Researcher: The target is an HNH endonuclease family protein from an unclassified Curtobacterium: MLSGTLVSPYTGATIDFVRGNTTSTLVQIDHVVALENAWRTGAQQLSQREREALANDPENLFAVDGHSNSQKRSGDAATWLPADKAFRCTYVEHQVSVKSSYRLWVTPAERDAMTRILRNC

The starting nanobody, numbered sequentially, is: QVQLQESGGGLVQAGGSLRLSCAASGGTSDLLAMAWFRQAPGKAREFAAGIIVYSGRTDYEDSVKGRFTISRDNAKNTMYLQMNSLKPEDTAVYYCAAVELGLHLNLSFEDDYDYWGKGTQVTVSS

Predicted structure:
């Protein structure tokens, strides 16, 4: 039986979990750059090996609270941001880093949202 | 309106050094990336070095790595390019470029830059 404690970076709140029906959905793995967004912003041009690397890259994976992950789904910075405002700089910096590493681009709306966050970091 | 002004160009012997400056004015608090591009006679303009304002991360064209150093003084809104061990093939007009955030997230991608200086000539004699 596995159990643990997570401070979700998206909320700053602590989650205590035990593997089981109810608690197993409290902690989820989020792709910080969602794979659907990556597909639309350049991952179609990558090899299959590169797309697999993107999906499994630790820089693109956060363990987070299930509620935030459900709200985010495949959202980008223009459609969803962490509730914990103190984490937003780190969140957007990760998105830029991952997208840059895999030669992805941003949409104009995504760029504008990221810029609003980054100018104050 | 953001304006960029280069200075520090000139004539120098091979092996010598120069320091270029790019002063930014007018609405500069939104700039998140800056770069130097250069254009040698008869050639396309090419990336030399770039810097991310908020992190200080830098990138360099392979031919200048180890010889050129890009830096920025945030208080003065001024970017610098220290060029050491200069070679005749470094002869070019050097342009300062800047942008809020580029759509391609790549410092070397010329089309992402919105603001450009007029350029400063660097001539390296043999």
């Amino acid at each position: 039986m596995l159990s643990g404690t997570l401070v979700s970076p998206y909320t700053g709140a602590t989650i205590d979990f035990v593997r089981g029906n109810t608690t197993s959905t409290l902690v989820q793995i989020d792709h910080v750059v969602a794979l659907e967004n990556a597909w639309r912003t350049g991952a179609q041009q990558l090899s299959q090996r590169e797309r697999e690397a993107l999906a499994n890259d630790p820089e693109n994976l956060f363990a987070v609270d299930g509620h935030s992950n459900s709200q985010k789904r495949s959202g980008d910075a223009a459609t969803w941001l962490p509730a914990d405002k103190a984490f937003r700089c780190t969140y957007v910096e990760h998105q830029v880093s991952v997208k840059s590493s895999y030669r992805l681009w941003v949409t104009p709306a995504e760029r504008d949202a990221m810029t609003r966050i980054l100018r104050n970091c | 309106q953001v304006q960029l002004q280069e200075s520090g160009g000139g004539l120098v012997q091979a092996g010598g050094s120069l320091r270029l400056s790019c002063a930014a004015s007018g609405g500069t608090s939104d700039l998140l990336a800056m770069a130097w591009f250069r254009q040698a006679p008869g050639k396309a303009r090419e990336f030399a070095a770039g810097i991310i304002v908020y992190s200080g991360r830098t990138d360099y064209e392979d031919s200048v790595k180890g010889r050129f150093t890009i830096s920025r003084d945030n208080a003065k809104n001024t970017m610098y390019l220290q060029m050491n061990s200069l070679k005749p093939e470094d002869t070019a007009v050097y342009y300062c470029a800047a942008v809020e955030l580029g759509l391609h997230l790549n410092l070397s991608f010329e089309d992402d830059y919105d603001y450009w200086g007029k350029g400063t000539q660097v001539t390296v004699s043999s």

Modeller: Every structure and every effect on binding described here comes from computation rather than measurement.

Researcher: What does L101F do in the binder's CDR3?

Modeller: It gives a poorer predicted binder. Leu101 rests against target Arg111 and Met114, whereas the mutant cannot be placed reliably. The larger ring may be hard to accommodate in this sequence.

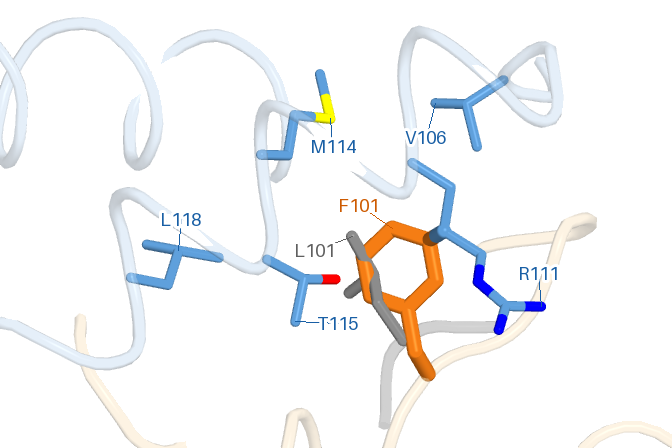
L101F, with the old side chain gray, the new one orange, and target residues including Arg111 and Met114 blue. These views use one predicted model apiece and draw its polar contacts as dashes; the description keeps to bonds found in a majority of the models.

Researcher: And L103D, in the same loop?

Modeller: It ranks lower. Binder Leu103 forms a backbone hydrogen bond with target Val106 and lies against Val106 and Arg111. The mutant has no dependable pose. Aspartate could in principle pair with the arginine, but nonpolar packing seems to matter more here.

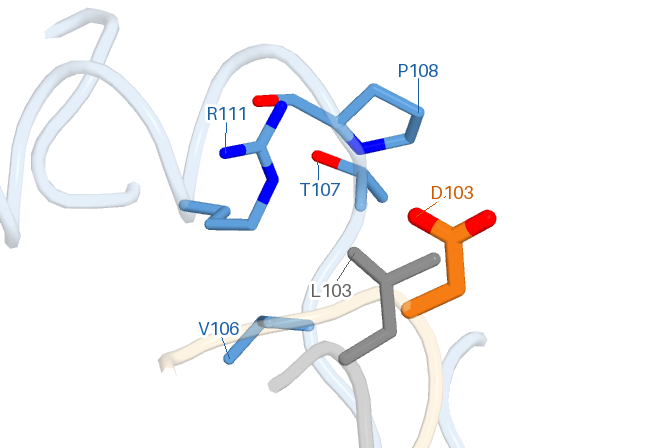
L103D beside target Val106, Pro108 and Arg111.

Researcher: What about D30N and L32F in CDR1, with G102R and L105F in CDR3?

Modeller: Together they are predicted to be damaging. In the template, still the starting design, Asp30 forms a salt bridge with target Arg119, Leu32 meets target Thr115 and Leu118, and Gly102 grazes target Val106. Binder Leu105 nestles among target Val96, Lys99, Ser100 and Val106. The mutant removes a negative charge and adds bulk, but its placement is uncertain and no single mutation can be blamed.

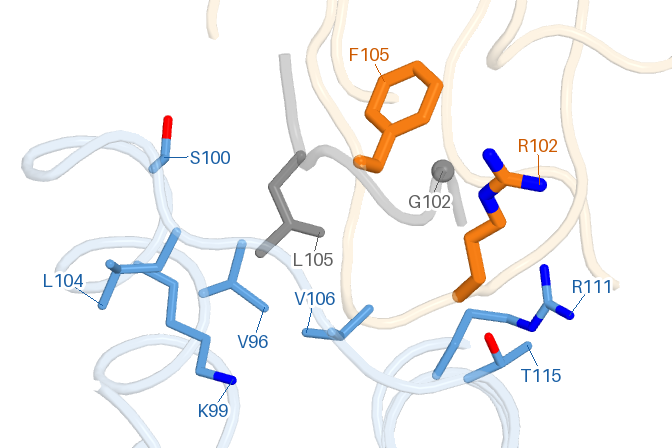
L105F and G102R laid onto the template's pose, near target Val96, Ser100, Val106 and Arg111.

Researcher: How do I52L and Y54R in CDR2 fare with L101F and N106A in CDR3?

Modeller: They bring a large predicted gain, and this mutant becomes the template. Binder positions 52 and 106 previously lack stable contacts; now Leu52 lies against target Val96, Ser97 and Ser100, and Ala106 against target Arg103. Binder Arg54 trades tyrosine's packing against target Glu93 and Leu118 for a hydrogen bond to the Leu118 backbone. Binder Phe101 retains target Arg111 and Met114, reaches Val96, and hydrogen-bonds through its backbone to Arg111.

Elsewhere, binder Arg57 gains packing and a hydrogen bond with target Ser101, while binder Leu32 leaves target Thr115 and Leu118. Since L101F alone ranks lower, its effect may depend on its companions, and the credit belongs to the set.

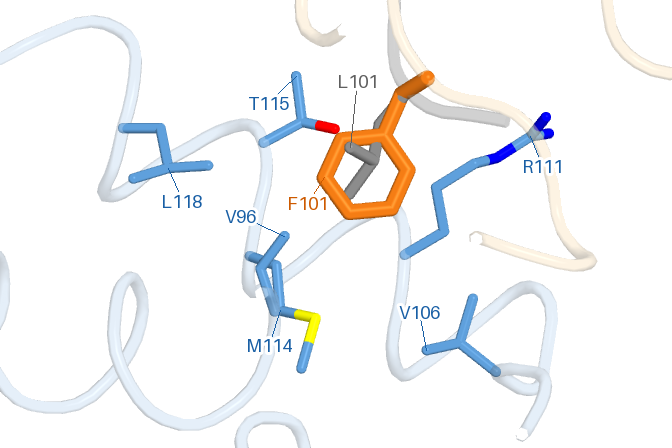
L101F among target Val96, Arg111, Met114 and Leu118.

Researcher: What happens with G102N in CDR3?

Modeller: It ranks far lower. Binder Gly102 only brushes target Val106 and Arg111, and asparagine brushes just Val106, so the contacts explain little. The loop may need a backbone shape that glycine adopts more easily.

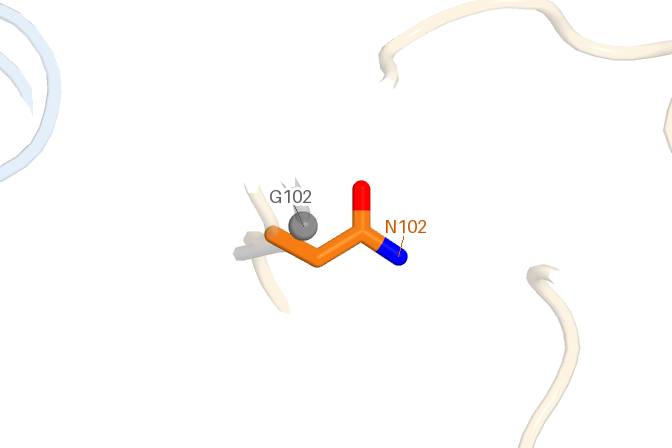
G102N, with no target residue near enough to draw.

Researcher: And R57K in CDR2?

Modeller: This is a better predicted binder and the new template. Lysine keeps arginine's hydrogen bond to target Ser101, though not its packing there, and adds a hydrogen bond to target Ser97 and a salt bridge with target Glu59. The charge is unchanged, so the shorter side chain probably positions it better.

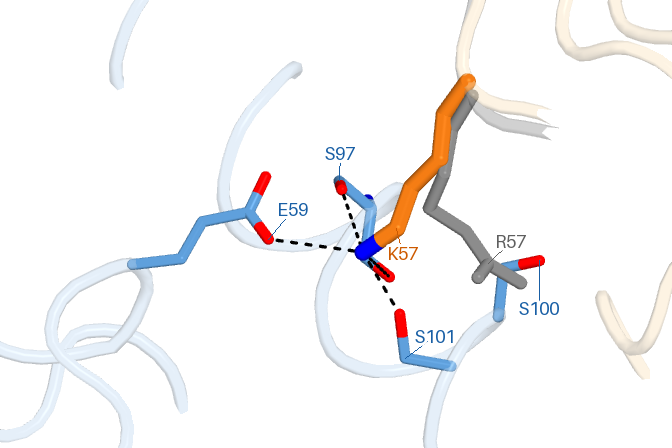
R57K near target Glu59, Ser97 and Ser101.

Researcher: What does G102N do on this template?

Modeller: It causes a large predicted loss. Both side chains merely skim target Val106 and Arg111. Binder Leu105 gains packing against target Val96 and Ser100, while binder Leu32 loses its contact with Val96. These shifts hardly account for the loss, which again suggests a role for glycine in loop shape.

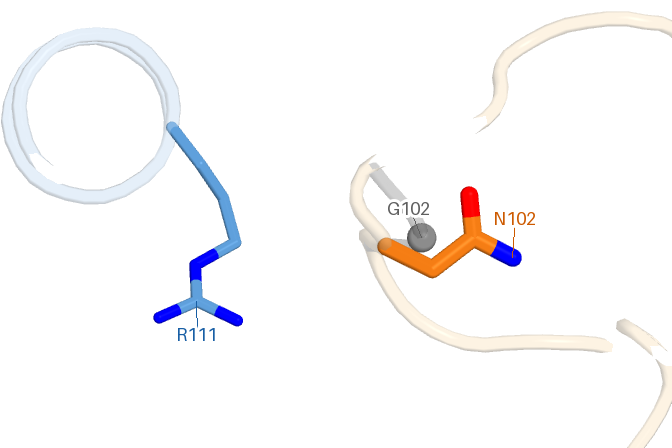
G102N beside target Arg111.

Researcher: Suppose L32A in CDR1 joins L103A, L105I and A106K in CDR3?

Modeller: That mutant is a far poorer predicted binder, with no trustworthy pose. In the template, Leu32 touches target Val96, Leu103 target Val106 and Arg111, Leu105 target Lys99 and Val106, and Ala106 target Arg103. Trimming leucines, moving a side-chain branch and putting lysine near arginine could each contribute.

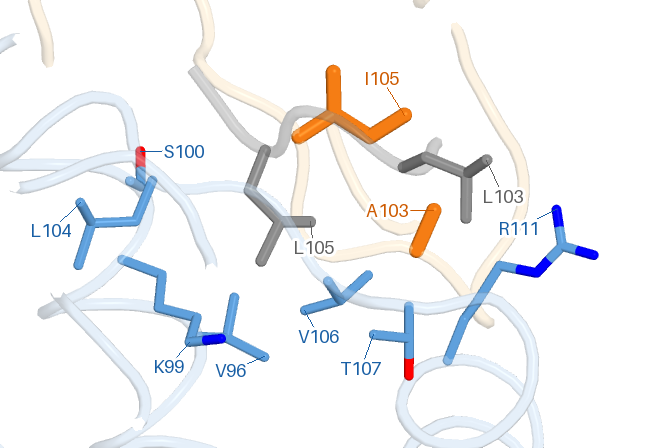
L103A and L105I laid onto the template's pose, near target Lys99, Ser100, Val106 and Arg111.

Researcher: What about L32F by itself?

Modeller: It ranks far lower. Leucine and phenylalanine both contact target Val96, and binder Leu105 even gains packing against target Ser100. The contacts leave this result unexplained.

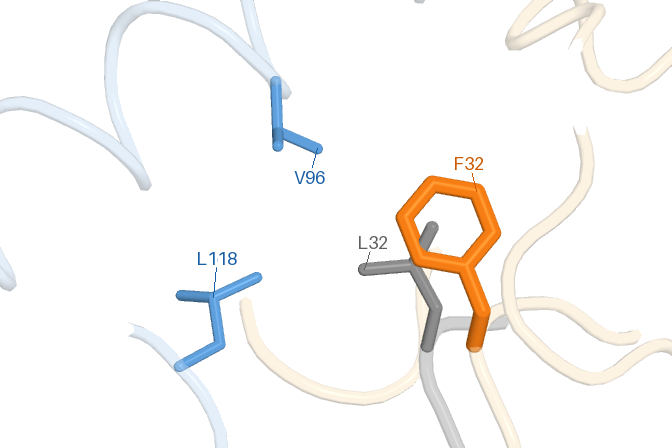
L32F near target Val96 and Leu118.

Researcher: How does V99R, at the start of CDR3, fare?

Modeller: It is predicted to be advantageous and joins the template. Neither residue holds a steady contact with the target. However, binder Leu105 gains packing against target Val96 and Ser100 and a backbone hydrogen bond with target Leu104. Binder Leu32 loosens from Val96, and binder Lys57 loses its bond to target Ser97. The benefit seems indirect, perhaps through the seating of CDR3.

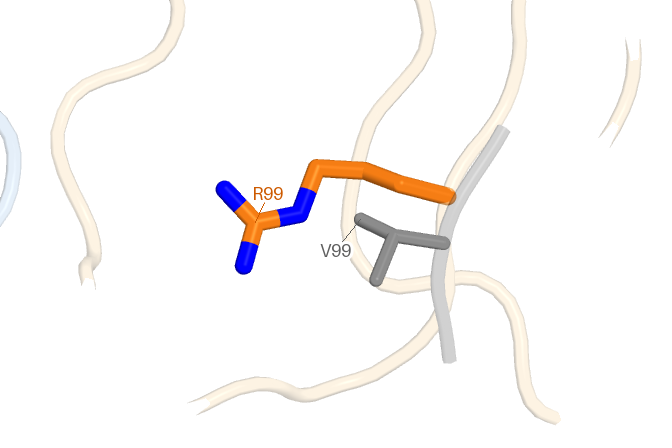
V99R, with no target residue near enough to draw.

Researcher: And L32F with binder Arg99 present?

Modeller: It ranks about the same, so the template stays. Phenylalanine packs against target Val96, which leucine now scarcely reaches. Binder Lys57 regains its bond to target Ser97, but binder Leu52 loses Val96 and Ser97. These changes may offset each other, and the same mutation evidently fares differently on different templates.

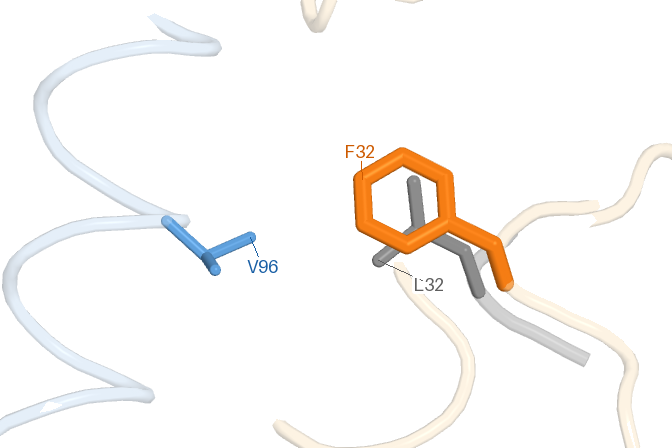
L32F beside target Val96.

Researcher: What does D111S do, further along CDR3?

Modeller: It is predicted to be tolerated, with no clear change, and is not kept. Neither aspartate nor serine engages the target consistently, which fits a neutral outcome.

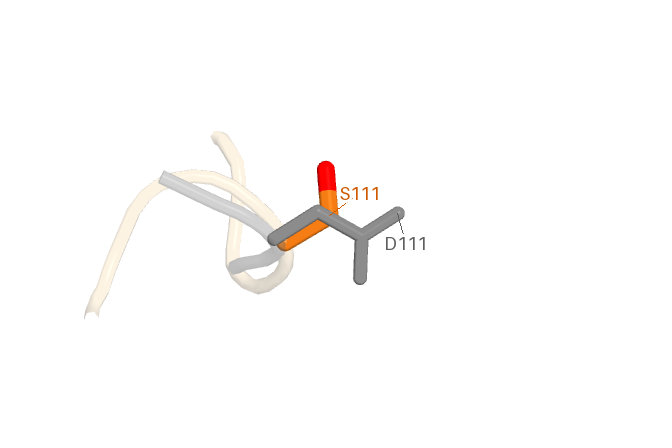
D111S, with no target residue near enough to draw.

Researcher: What about L52F and K57Q in CDR2, with G102Q and L105E in CDR3?

Modeller: The predicted loss is large, and the mutant's placement is unreliable. Glutamine cannot reproduce binder Lys57's salt bridge with target Glu59, and glutamate puts a charge where binder Leu105 meets target Val96 and Val106. Phenylalanine may crowd the target helix that binder Leu52 lies against, and the loop loses its glycine. These possible causes cannot be separated.

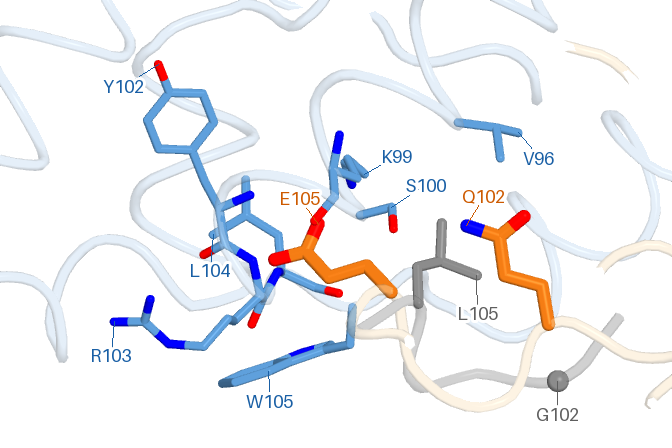
L105E and G102Q laid onto the template's pose, near target Val96, Lys99, Ser100 and Leu104.

Researcher: And L52I and R54Y in CDR2, with F101L and A106T in CDR3?

Modeller: The combination ranks far lower. Binder Ile52 loses target Val96 and only grazes Ser97 and Ser100. Binder Leu101 keeps target Arg111 and Met114 but loses Val96 and Leu118, and binder Thr106 hardly reaches target Arg103. Binder Tyr54 touches target Glu93 as well as arginine's partner, Leu118. Binder Leu105 also loses its backbone bond to target Leu104 and its packing against Val106. This largely undoes the earlier combined mutation, supporting the value of that set without singling out a member.

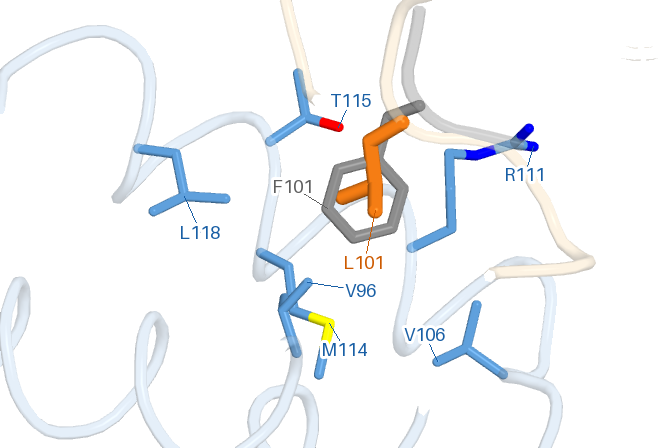
F101L among target Val96, Arg111, Met114 and Leu118.

Researcher: What happens with D30Y in CDR1?

Modeller: Its rank is essentially unchanged, and the template keeps Asp30. The salt bridge with target Arg119 gives way to tyrosine packing against that residue, apparently an even exchange.

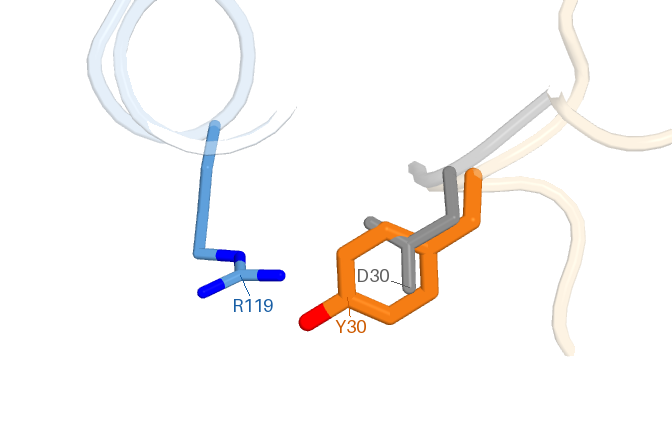
D30Y beside target Arg119.

Researcher: Which design ranks highest overall?

Modeller: The one carrying I52L, Y54R, R57K, V99R, L101F and N106A. It is a far better predicted binder than the start, with a confidently modelled interface: QVQLQESGGGLVQAGGSLRLSCAASGGTSDLLAMAWFRQAPGKAREFAAGILVRSGKTDYEDSVKGRFTISRDNAKNTMYLQMNSLKPEDTAVYYCAAREFGLHLALSFEDDYDYWGKGTQVTVSS

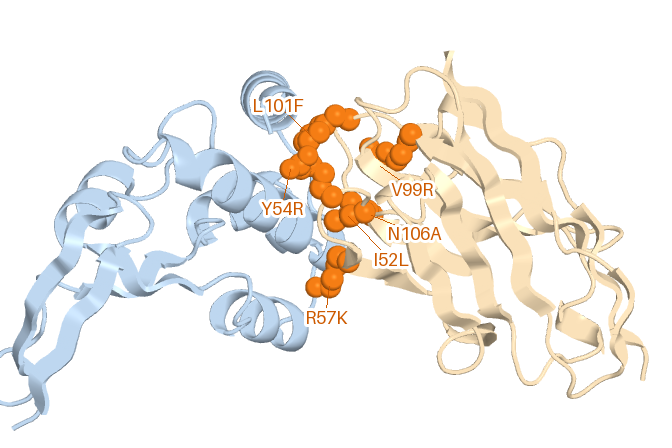
The final complex, with the target pale blue, the binder pale orange and the mutated side chains as orange spheres.

Researcher: What does this target want from a binder?

Modeller: The predictions favor nonpolar side chains around target Val96: binder Leu52, Leu105 and Phe101, whose ring also reaches target Arg111, Met114 and Leu118. That phenylalanine is favored only as part of a set with Leu52, Arg54 against target Leu118, and a small Ala106 against target Arg103. Along the target's loop, binder Leu103 and Leu105 make backbone bonds with Val106 and Leu104 respectively, while binder His104 rests on target Trp105.

They also favor lysine at binder position 57, facing target Glu59 and Ser101, along with arginine at 99 and glycine at 102, although those two make little contact. Binder position 30 accepts aspartate or tyrosine, and 111 aspartate or serine. The changes to avoid in the binder are asparagine at 102, aspartate at 103, and phenylalanine at 32, which is neutral at best. Replacing Leu105 also looks risky, though that evidence comes only from combined mutations.